A methionine sits partway along one of this target's helices, its flexible, nonpolar side chain lying against the first helix of a 79-residue minibinder. The target is an ESX-1 secretion-associated protein from Micromonospora, or possibly one domain of it.

Target sequence: MVSEFSMNTGKLGELASEMSGTAESLRSGVLPTIEYLRLPSGAAPAFDAGFSAAYDEMHETTTQAVSALAAALGEVAQGLGRVVQHYQTMEQRHGQSFDTALD

Starting binder: SEELRELIREIFRAAEEIKDAIEDEETREIRRRFIEGEIDEDDIEEVIEEARDFLRRLREEAEDLLRPLRELRRELREA

Backbone model:
Amino acid sequence: MVSEFSMNTGKLGELASEMSGTAESLRSGVLPTIEYLRLPSGAAPAFDAGFSAAYDEMHETTTQAVSALAAALGEVAQGLGRVVQHYQTMEQRHGQSFDTALD
Amino acid sequence: SEELRELIREIFRAAEEIKDAIEDEETREIRRRFIEGEIDEDDIEEVIEEARDFLRRLREEAEDLLRPLRELRRELREA
């Protein structure tokens, strides 16, 4: 019972870390790669106007999508962290009470 | 250059799918529940399953975008 509660809290903490790590990878790895793929203004005259506009729209939409994805994962990871902290506080109180009583 | 236009369309479509998945009613409900702390202590195992499914789904959406994006990077480097 206490160990099952502790094990489930550990699973939540691992998931929160995975979500936070995924969000970090998106922000620190993927977003800079997308920025590198921006069409330079000097290159725009070499393409017709329709292509340049479609490329820029794709680039903006991709940036927005990845940013939103990272934010969503980060928000849920922080929420899970608060849940883990709450349960850890409860487990500490229960464990101390039982140990004292048994001694 | 038609191949490049098709790749740009594929990337745009995949990015729009991510935005739609994030704004999906089920996703909004999960985010709201975790952000607002509407999690019952007796539901911890349900919370684990929901969190795991959320992460899996969003990772899959990310991969659907990253694959054609890597291909675009490769094409532009070789141009």

The methionine is target M58, and binder I8, I11 and F12 meet it. The binder's short second helix lies near target E75 and L80, while its long third helix runs from target Y87 to L37. Each mutant is made from the working design, the best so far, and compared with it. All structures and effects on binding here are a prediction model's estimates, presumably reasonable but never measured.

## Mutant 1: position 34

The edit F34→N replaces a ring on the binder's second helix that rests against target V76 and L80. The modelled interaction gets much weaker, and the binder has no reliable placement. Asparagine is small and polar, so it probably covers these hydrocarbon side chains poorly and finds no hydrogen-bond partner among them.

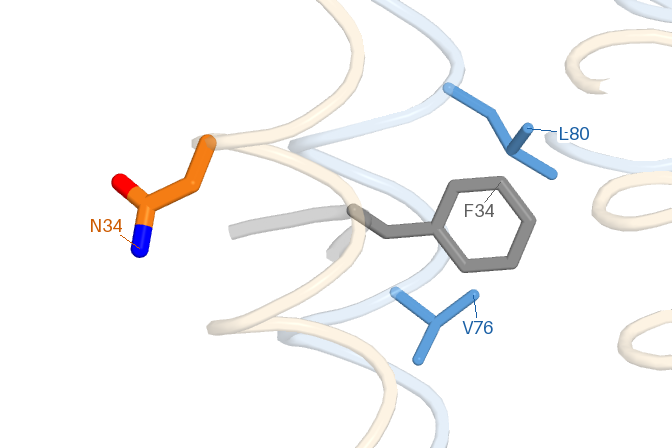
F34→N overlaid on the earlier pose near target V76 and L80, with the old side chain gray, the new one orange and target residues blue. In every panel, a dashed line is a polar contact in that particular model; the text goes by what most predictions agree on, which may be fewer bonds.

## Mutant 2: positions 72 and 73

In L72→E/R73→Q, the binder's original leucine touches target Y55 and its arginine lies along target L37. The result is a far weaker modelled interaction, with no dependable pose. A carboxylate in place of a packed leucine is a plausible cause, though the glutamine may contribute too.

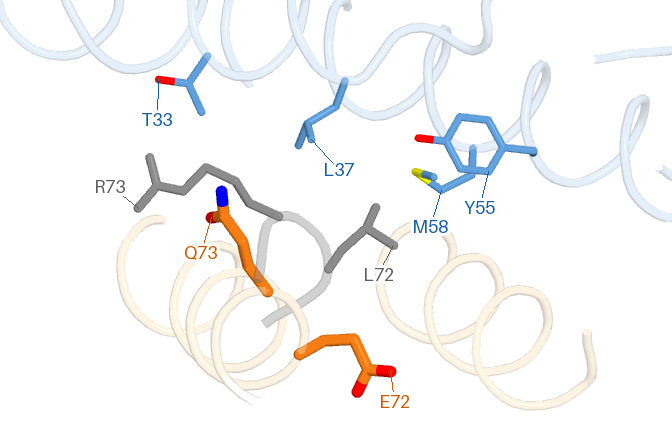
L72→E/R73→Q overlaid on the earlier pose, with target T33, L37, Y55 and M58.

## Mutant 3: position 18

Binder I18 contacts target A65, and I18→L swaps it for its isomer. The modelled interaction is essentially unchanged, so the edit is not kept. Leucine still meets A65, although binder L58 loses touch with target L73. Either branching pattern appears to suit this spot.

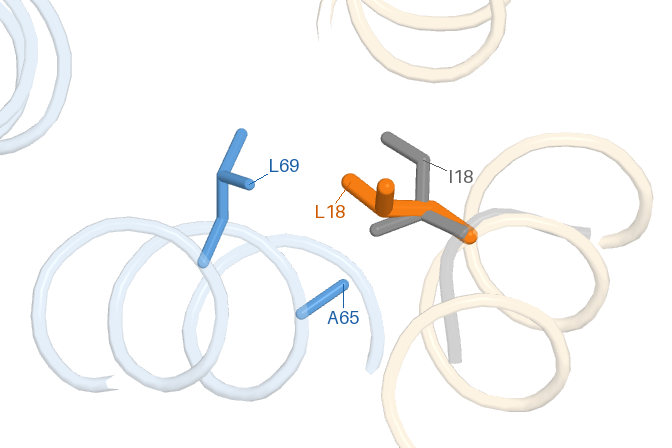
I18→L beside target A65 and L69.

## Mutant 4: positions 11 and 52

I11→L/R52→F alters a binder isoleucine lying against target M58 and an arginine lying against target L15. The modelled interaction weakens sharply, and the model cannot settle on a complex. Leucine may fit differently around M58, or a rigid ring may not substitute for a flexible, charged chain. The pair cannot tell us which.

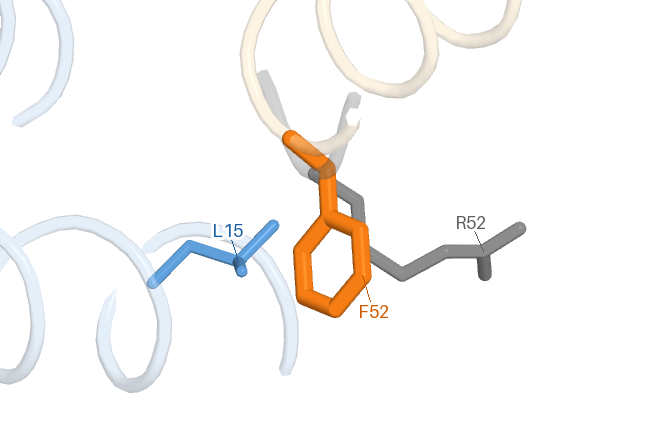
R52→F overlaid on the earlier pose, next to target L15.

## Mutant 5: positions 22 and 59

Next comes I22→M/R59→Y. Binder I22 touches target A68 and L69, while R59 forms a salt bridge with target E18 and a hydrogen bond with T22. The modelled interaction gets weaker. Methionine keeps the isoleucine's partners and tyrosine hydrogen-bonds to both E18 and T22, but binder F54 loses target M19. Trading a charge pair for a neutral hydrogen bond may be the cost, although neither edit is tested alone.

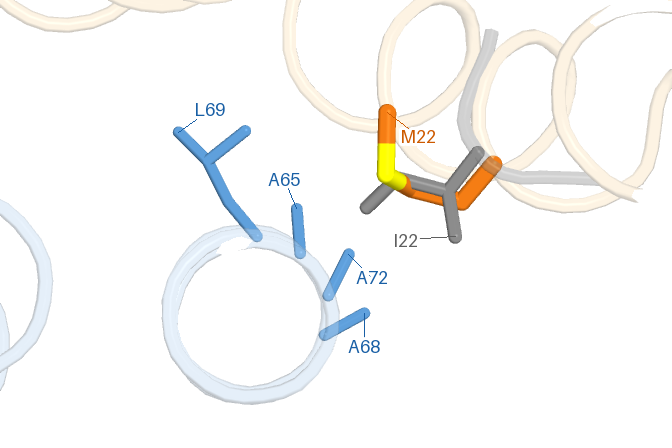
I22→M among target A65, A68, L69 and A72.

## Mutant 6: position 41

E41→D shortens an acid at the start of the binder's third helix. The glutamate touches target H86, Y87 and M90, with a hydrogen bond to H86 and a backbone hydrogen bond to Y87. The modelled interaction gets stronger, and this mutant becomes the working design. Aspartate makes no consistent contact with the target here, so the contacts do not explain the gain. It may act within the binder, since aspartate often suits the beginning of a helix.

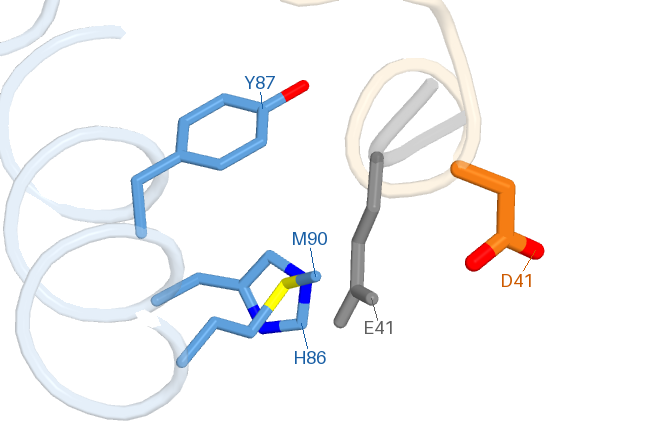
E41→D near target H86, Y87 and M90.

## Mutant 7: position 22

I22→L revisits the binder residue over target A68 and L69. The modelled interaction holds about level, and isoleucine stays. Leucine reaches the same partners, and binder F34 picks up target G79. A similar volume of hydrocarbon seems to do the same job.

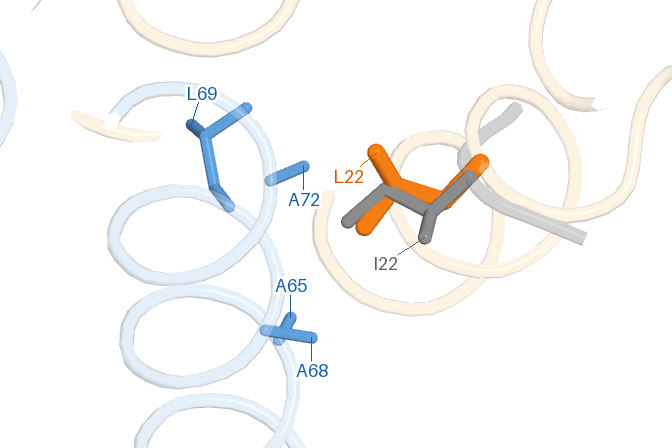
I22→L with target A65, A68, L69 and A72.

## Mutant 8: position 58

Binder L58 nestles against target L69 and L73 before the edit L58→T. With it, the modelled interaction becomes much weaker. Threonine still reaches both leucines, but contacts vanish elsewhere: binder D40 with target Y87, F54 with target M19, and binder L69 with target T62. A smaller, partly polar residue that is less favorable in helices probably loosens the fit along the whole third helix.

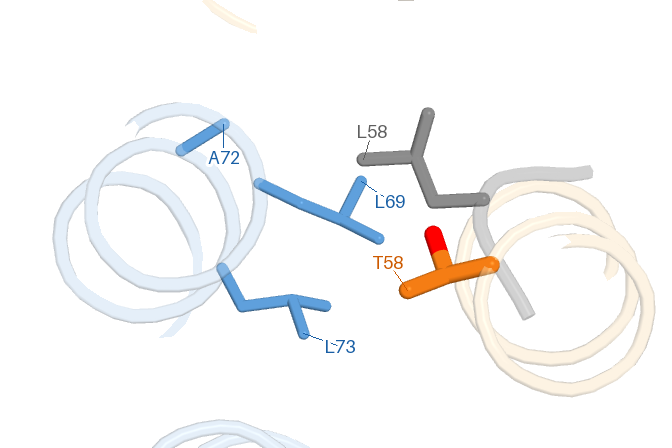
L58→T facing target L69, A72 and L73.

## Mutant 9: positions 34 and 76

F34→L/L76→R changes the binder ring on target V76 and L80, along with a leucine near the binder's C-terminus that touches target Y55. A stronger modelled interaction results, and both edits join D41 in the working design.

Binder L34 keeps only L80. R76 lies along target L37 and hydrogen-bonds to its backbone and to Y55, while binder L72 also gains L37. Arginine's long stem and polar tip could suit this mixed surface, but the credit belongs to the pair. Alongside mutant 1, the result suggests that position 34 needs nonpolar character more than a ring.

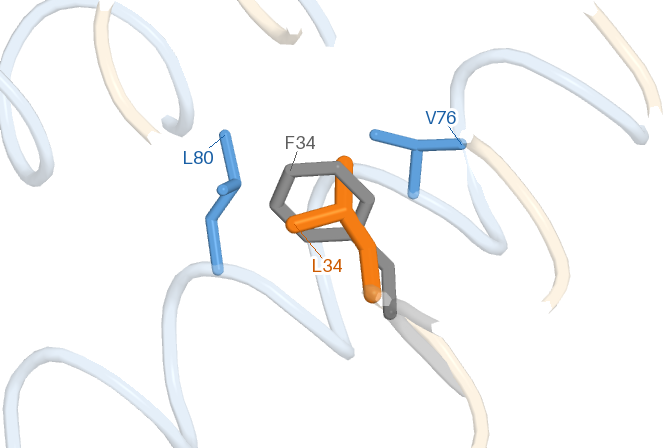
F34→L beside target V76 and L80.

## Mutant 10: positions 5 and 41

Before R5→P/D41→H, binder R5 pairs with target D48 and leans on F51, and D41 now touches target M90. Little changes in the modelled interaction, and neither edit is kept. Proline retains F51 without the salt bridge, while histidine meets target F5. The salt bridge looks dispensable, unless the histidine compensates. Proline is probably tolerated because it falls so early in the helix.

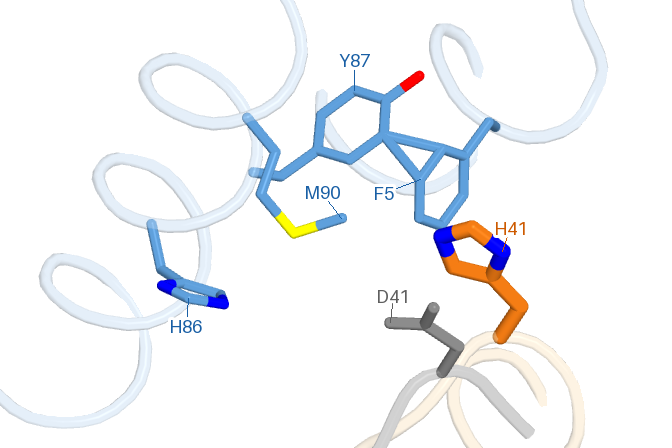
D41→H with target F5, H86, Y87 and M90.

## Mutant 11: positions 4 and 19

L4→V/K19→E involves binder L4, against target F51, and K19, which hydrogen-bonds to target Q64 and touches A65. Here the modelled interaction is far weaker. Valine still reaches F51, but glutamate exchanges the Q64 bond for one to the A65 backbone, and binder R5 parts from target D48. Reversing a charge toward an already acidic target may hurt, as may valine's shorter reach.

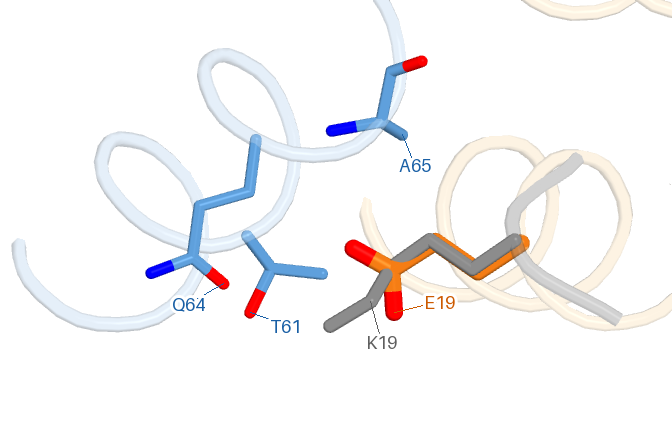
K19→E near target T61, Q64 and A65.

## Mutant 12: positions 40 and 72

The edits are D40→Y/L72→V. Binder D40, in a loop, makes a backbone hydrogen bond with target Y87, and L72 contacts target L37 and Y55. The modelled interaction loses much of its strength. Tyrosine keeps that bond and adds target V83 and H86, but valine only grazes the leucine's partners. Binder A15 loses target T61 and T62, I18 loses target L69, and R52 comes near the like-charged target K11. Underfilling position 72 or disturbing the loop could each shift the fit.

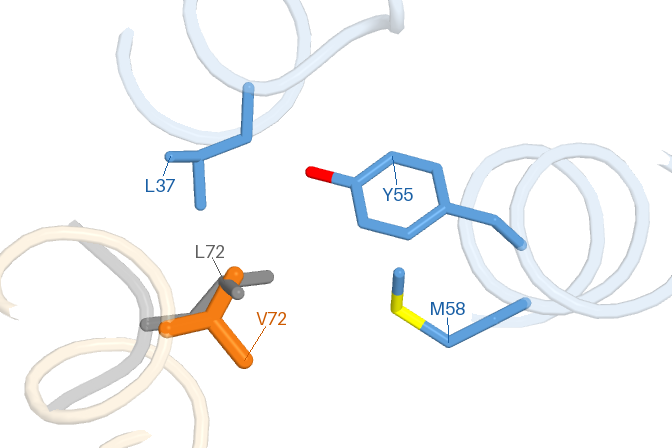
L72→V beside target L37, Y55 and M58.

## Mutant 13: positions 39 and 45

I39→V/E45→D trims a binder loop residue touching target V83 and an acid close to the similarly charged target E4. No appreciable change in the modelled interaction follows, and the working design stands. Valine keeps V83, aspartate hydrogen-bonds to target N8, and binder L34 and D41 gain target G79 and Y87, respectively. These adjustments seem too minor to matter, or they offset each other.

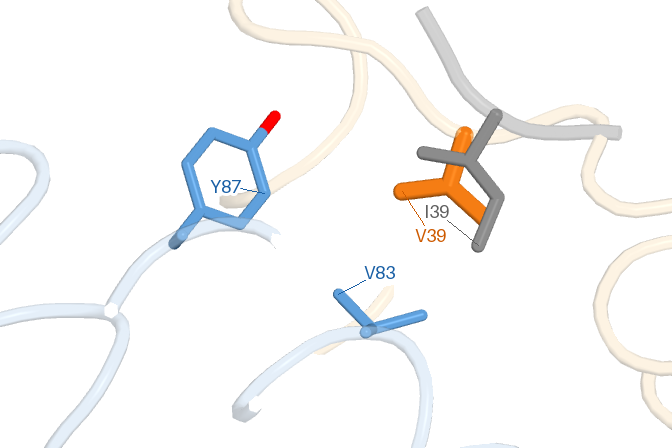
I39→V near target V83 and Y87.

## Mutant 14: position 33

R33→W edits a residue on the binder's second helix that has no lasting contact with the target. The modelled interaction gets much weaker. Tryptophan has no lasting contact either, so the interface offers no explanation. Perhaps the arginine supports the binder's own fold, for example by pairing with nearby acids.

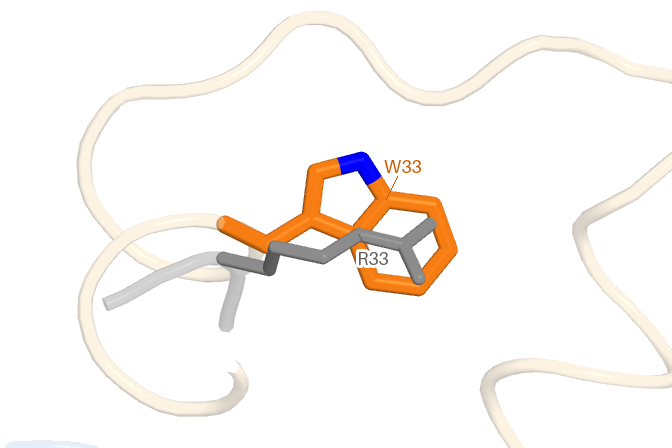
R33→W with the old binder overlaid on the new pose and no target residue close enough to draw.

## Mutant 15: positions 5 and 54

In R5→F/F54→Y, binder R5 starts out engaging target D48 and F51, while F54 spans target M19, A72, L73 and V76. The modelled interaction comes out about the same, and the edits are left behind. The new phenylalanine meets target F51 and A54, tyrosine retains only V76, and binder R31 loses its salt bridge to target E75. Extra packing at position 5 might balance losses at 54. As in mutant 10, the D48 pairing appears optional.

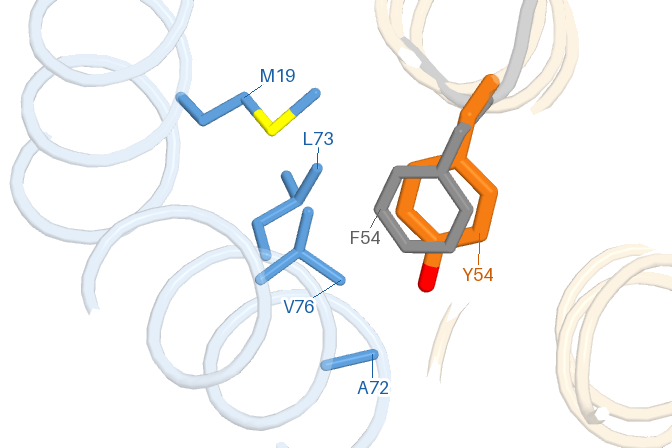
F54→Y among target M19, A72, L73 and V76.

## Mutant 16: position 48

I48→K replaces a binder side chain set against target N8, K11 and L12. This weakens the modelled interaction. Lysine hydrogen-bonds to N8 and still touches K11 and L12, while binder I44, E45 and V47 gain target T9, N8 and L12, respectively. The added contacts probably cannot repay placing a positive charge beside both a leucine and another lysine.

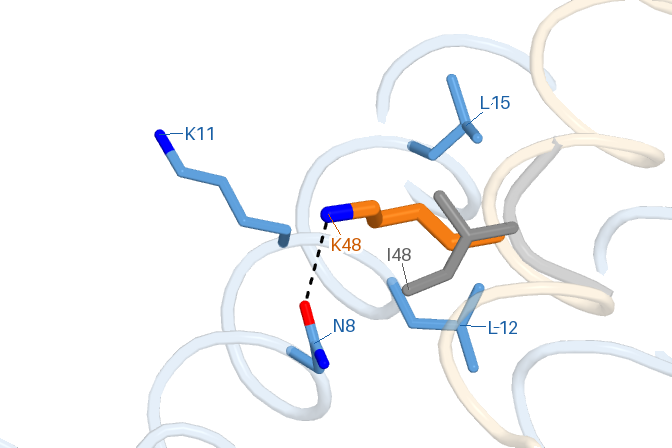
I48→K with target N8, K11, L12 and L15.

## Mutant 17: positions 19 and 65

K19→R/L65→Y changes the binder lysine at target Q64 and A65 and the leucine at target T62. The modelled interaction falls off steeply, leaving no trustworthy pose. Arginine preserves the charge, so crowding by tyrosine is the likelier cause, though this is not isolated.

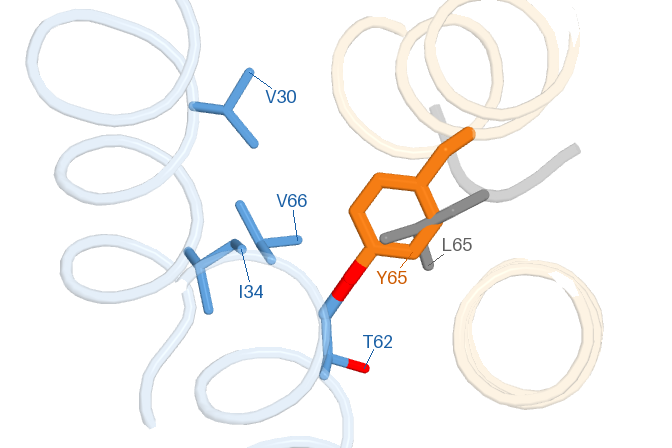
L65→Y near target V30, I34, T62 and V66.

## Mutant 18: positions 15 and 65

Binder A15 sits against target T61 and T62, and L65 also meets T62. With A15→E/L65→W, the modelled interaction is much weaker and the binder's position is uncertain. Both replacements are larger and one is charged, so either could force the helices apart. Together with mutant 17, this hints at limited room around T62.

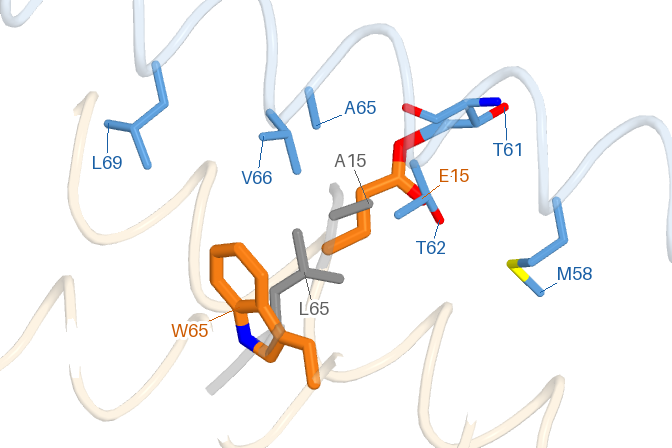
A15→E/L65→W with target M58, T61, T62 and A65.

## Mutant 19: positions 69 and 72

L69→Q/L72→F replaces neighboring binder leucines, the first touching target I34 and L37, the second target L37 and Y55. A much weaker modelled interaction results, without a convincing docked structure. Glutamine brings polarity to a nonpolar patch, and phenylalanine may be too bulky. Every substitution at position 72 accompanies a large predicted loss, but always with another edit.

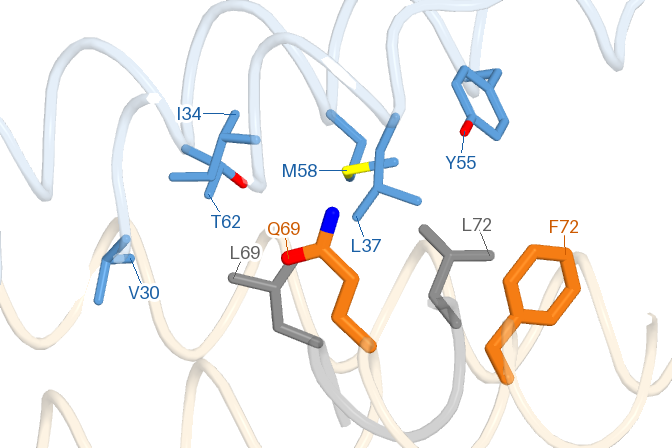
L69→Q/L72→F overlaid on the earlier pose, with target I34, L37, Y55 and M58.

## The resulting design

The best design overall is mutant 9, carrying F34→L/E41→D/L76→R. Its modelled interaction is far stronger than that of the starting binder, and its interface is predicted with confidence.

Final binder: SEELRELIREIFRAAEEIKDAIEDEETREIRRRLIEGEIDDDDIEEVIEEARDFLRRLREEAEDLLRPLRELRRERREA

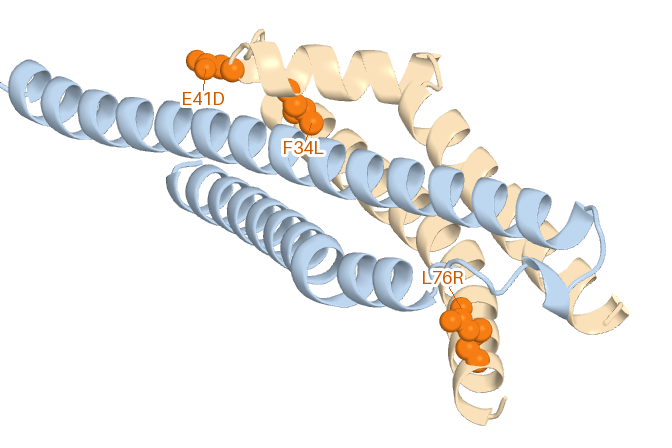
The final complex, with the target pale blue, the binder pale orange and side chains that differ from the start shown as orange spheres.

## What the target wants

The predictions favor a long, closely fitted nonpolar face. Single edits give the clearest evidence: binder position 58 prefers leucine to threonine against target L69 and L73, position 48 prefers isoleucine to lysine beside target K11 and L12, and position 34 does poorly with asparagine near target L80. Binder positions 18 and 22 accept leucine or isoleucine. Binder I8, I11 and F12 cover target M58, though none is tested alone.

Paired edits suggest, less firmly, keeping alanine at binder position 15 and leucines at 65, 69 and 72. Among polar residues, the predictions favor aspartate over glutamate at 41, and arginine at 76, toward target L37 and Y55, in combination with leucine at 34. Binder K19 near target Q64 and R59 opposite target E18 are worth retaining, whereas position 5 seems flexible.

The changes to avoid, by these predictions, are polar or charged groups on the nonpolar patches, added bulk around target T62, shortened core leucines, and tryptophan in place of binder R33, even though that position makes no steady contact with the target.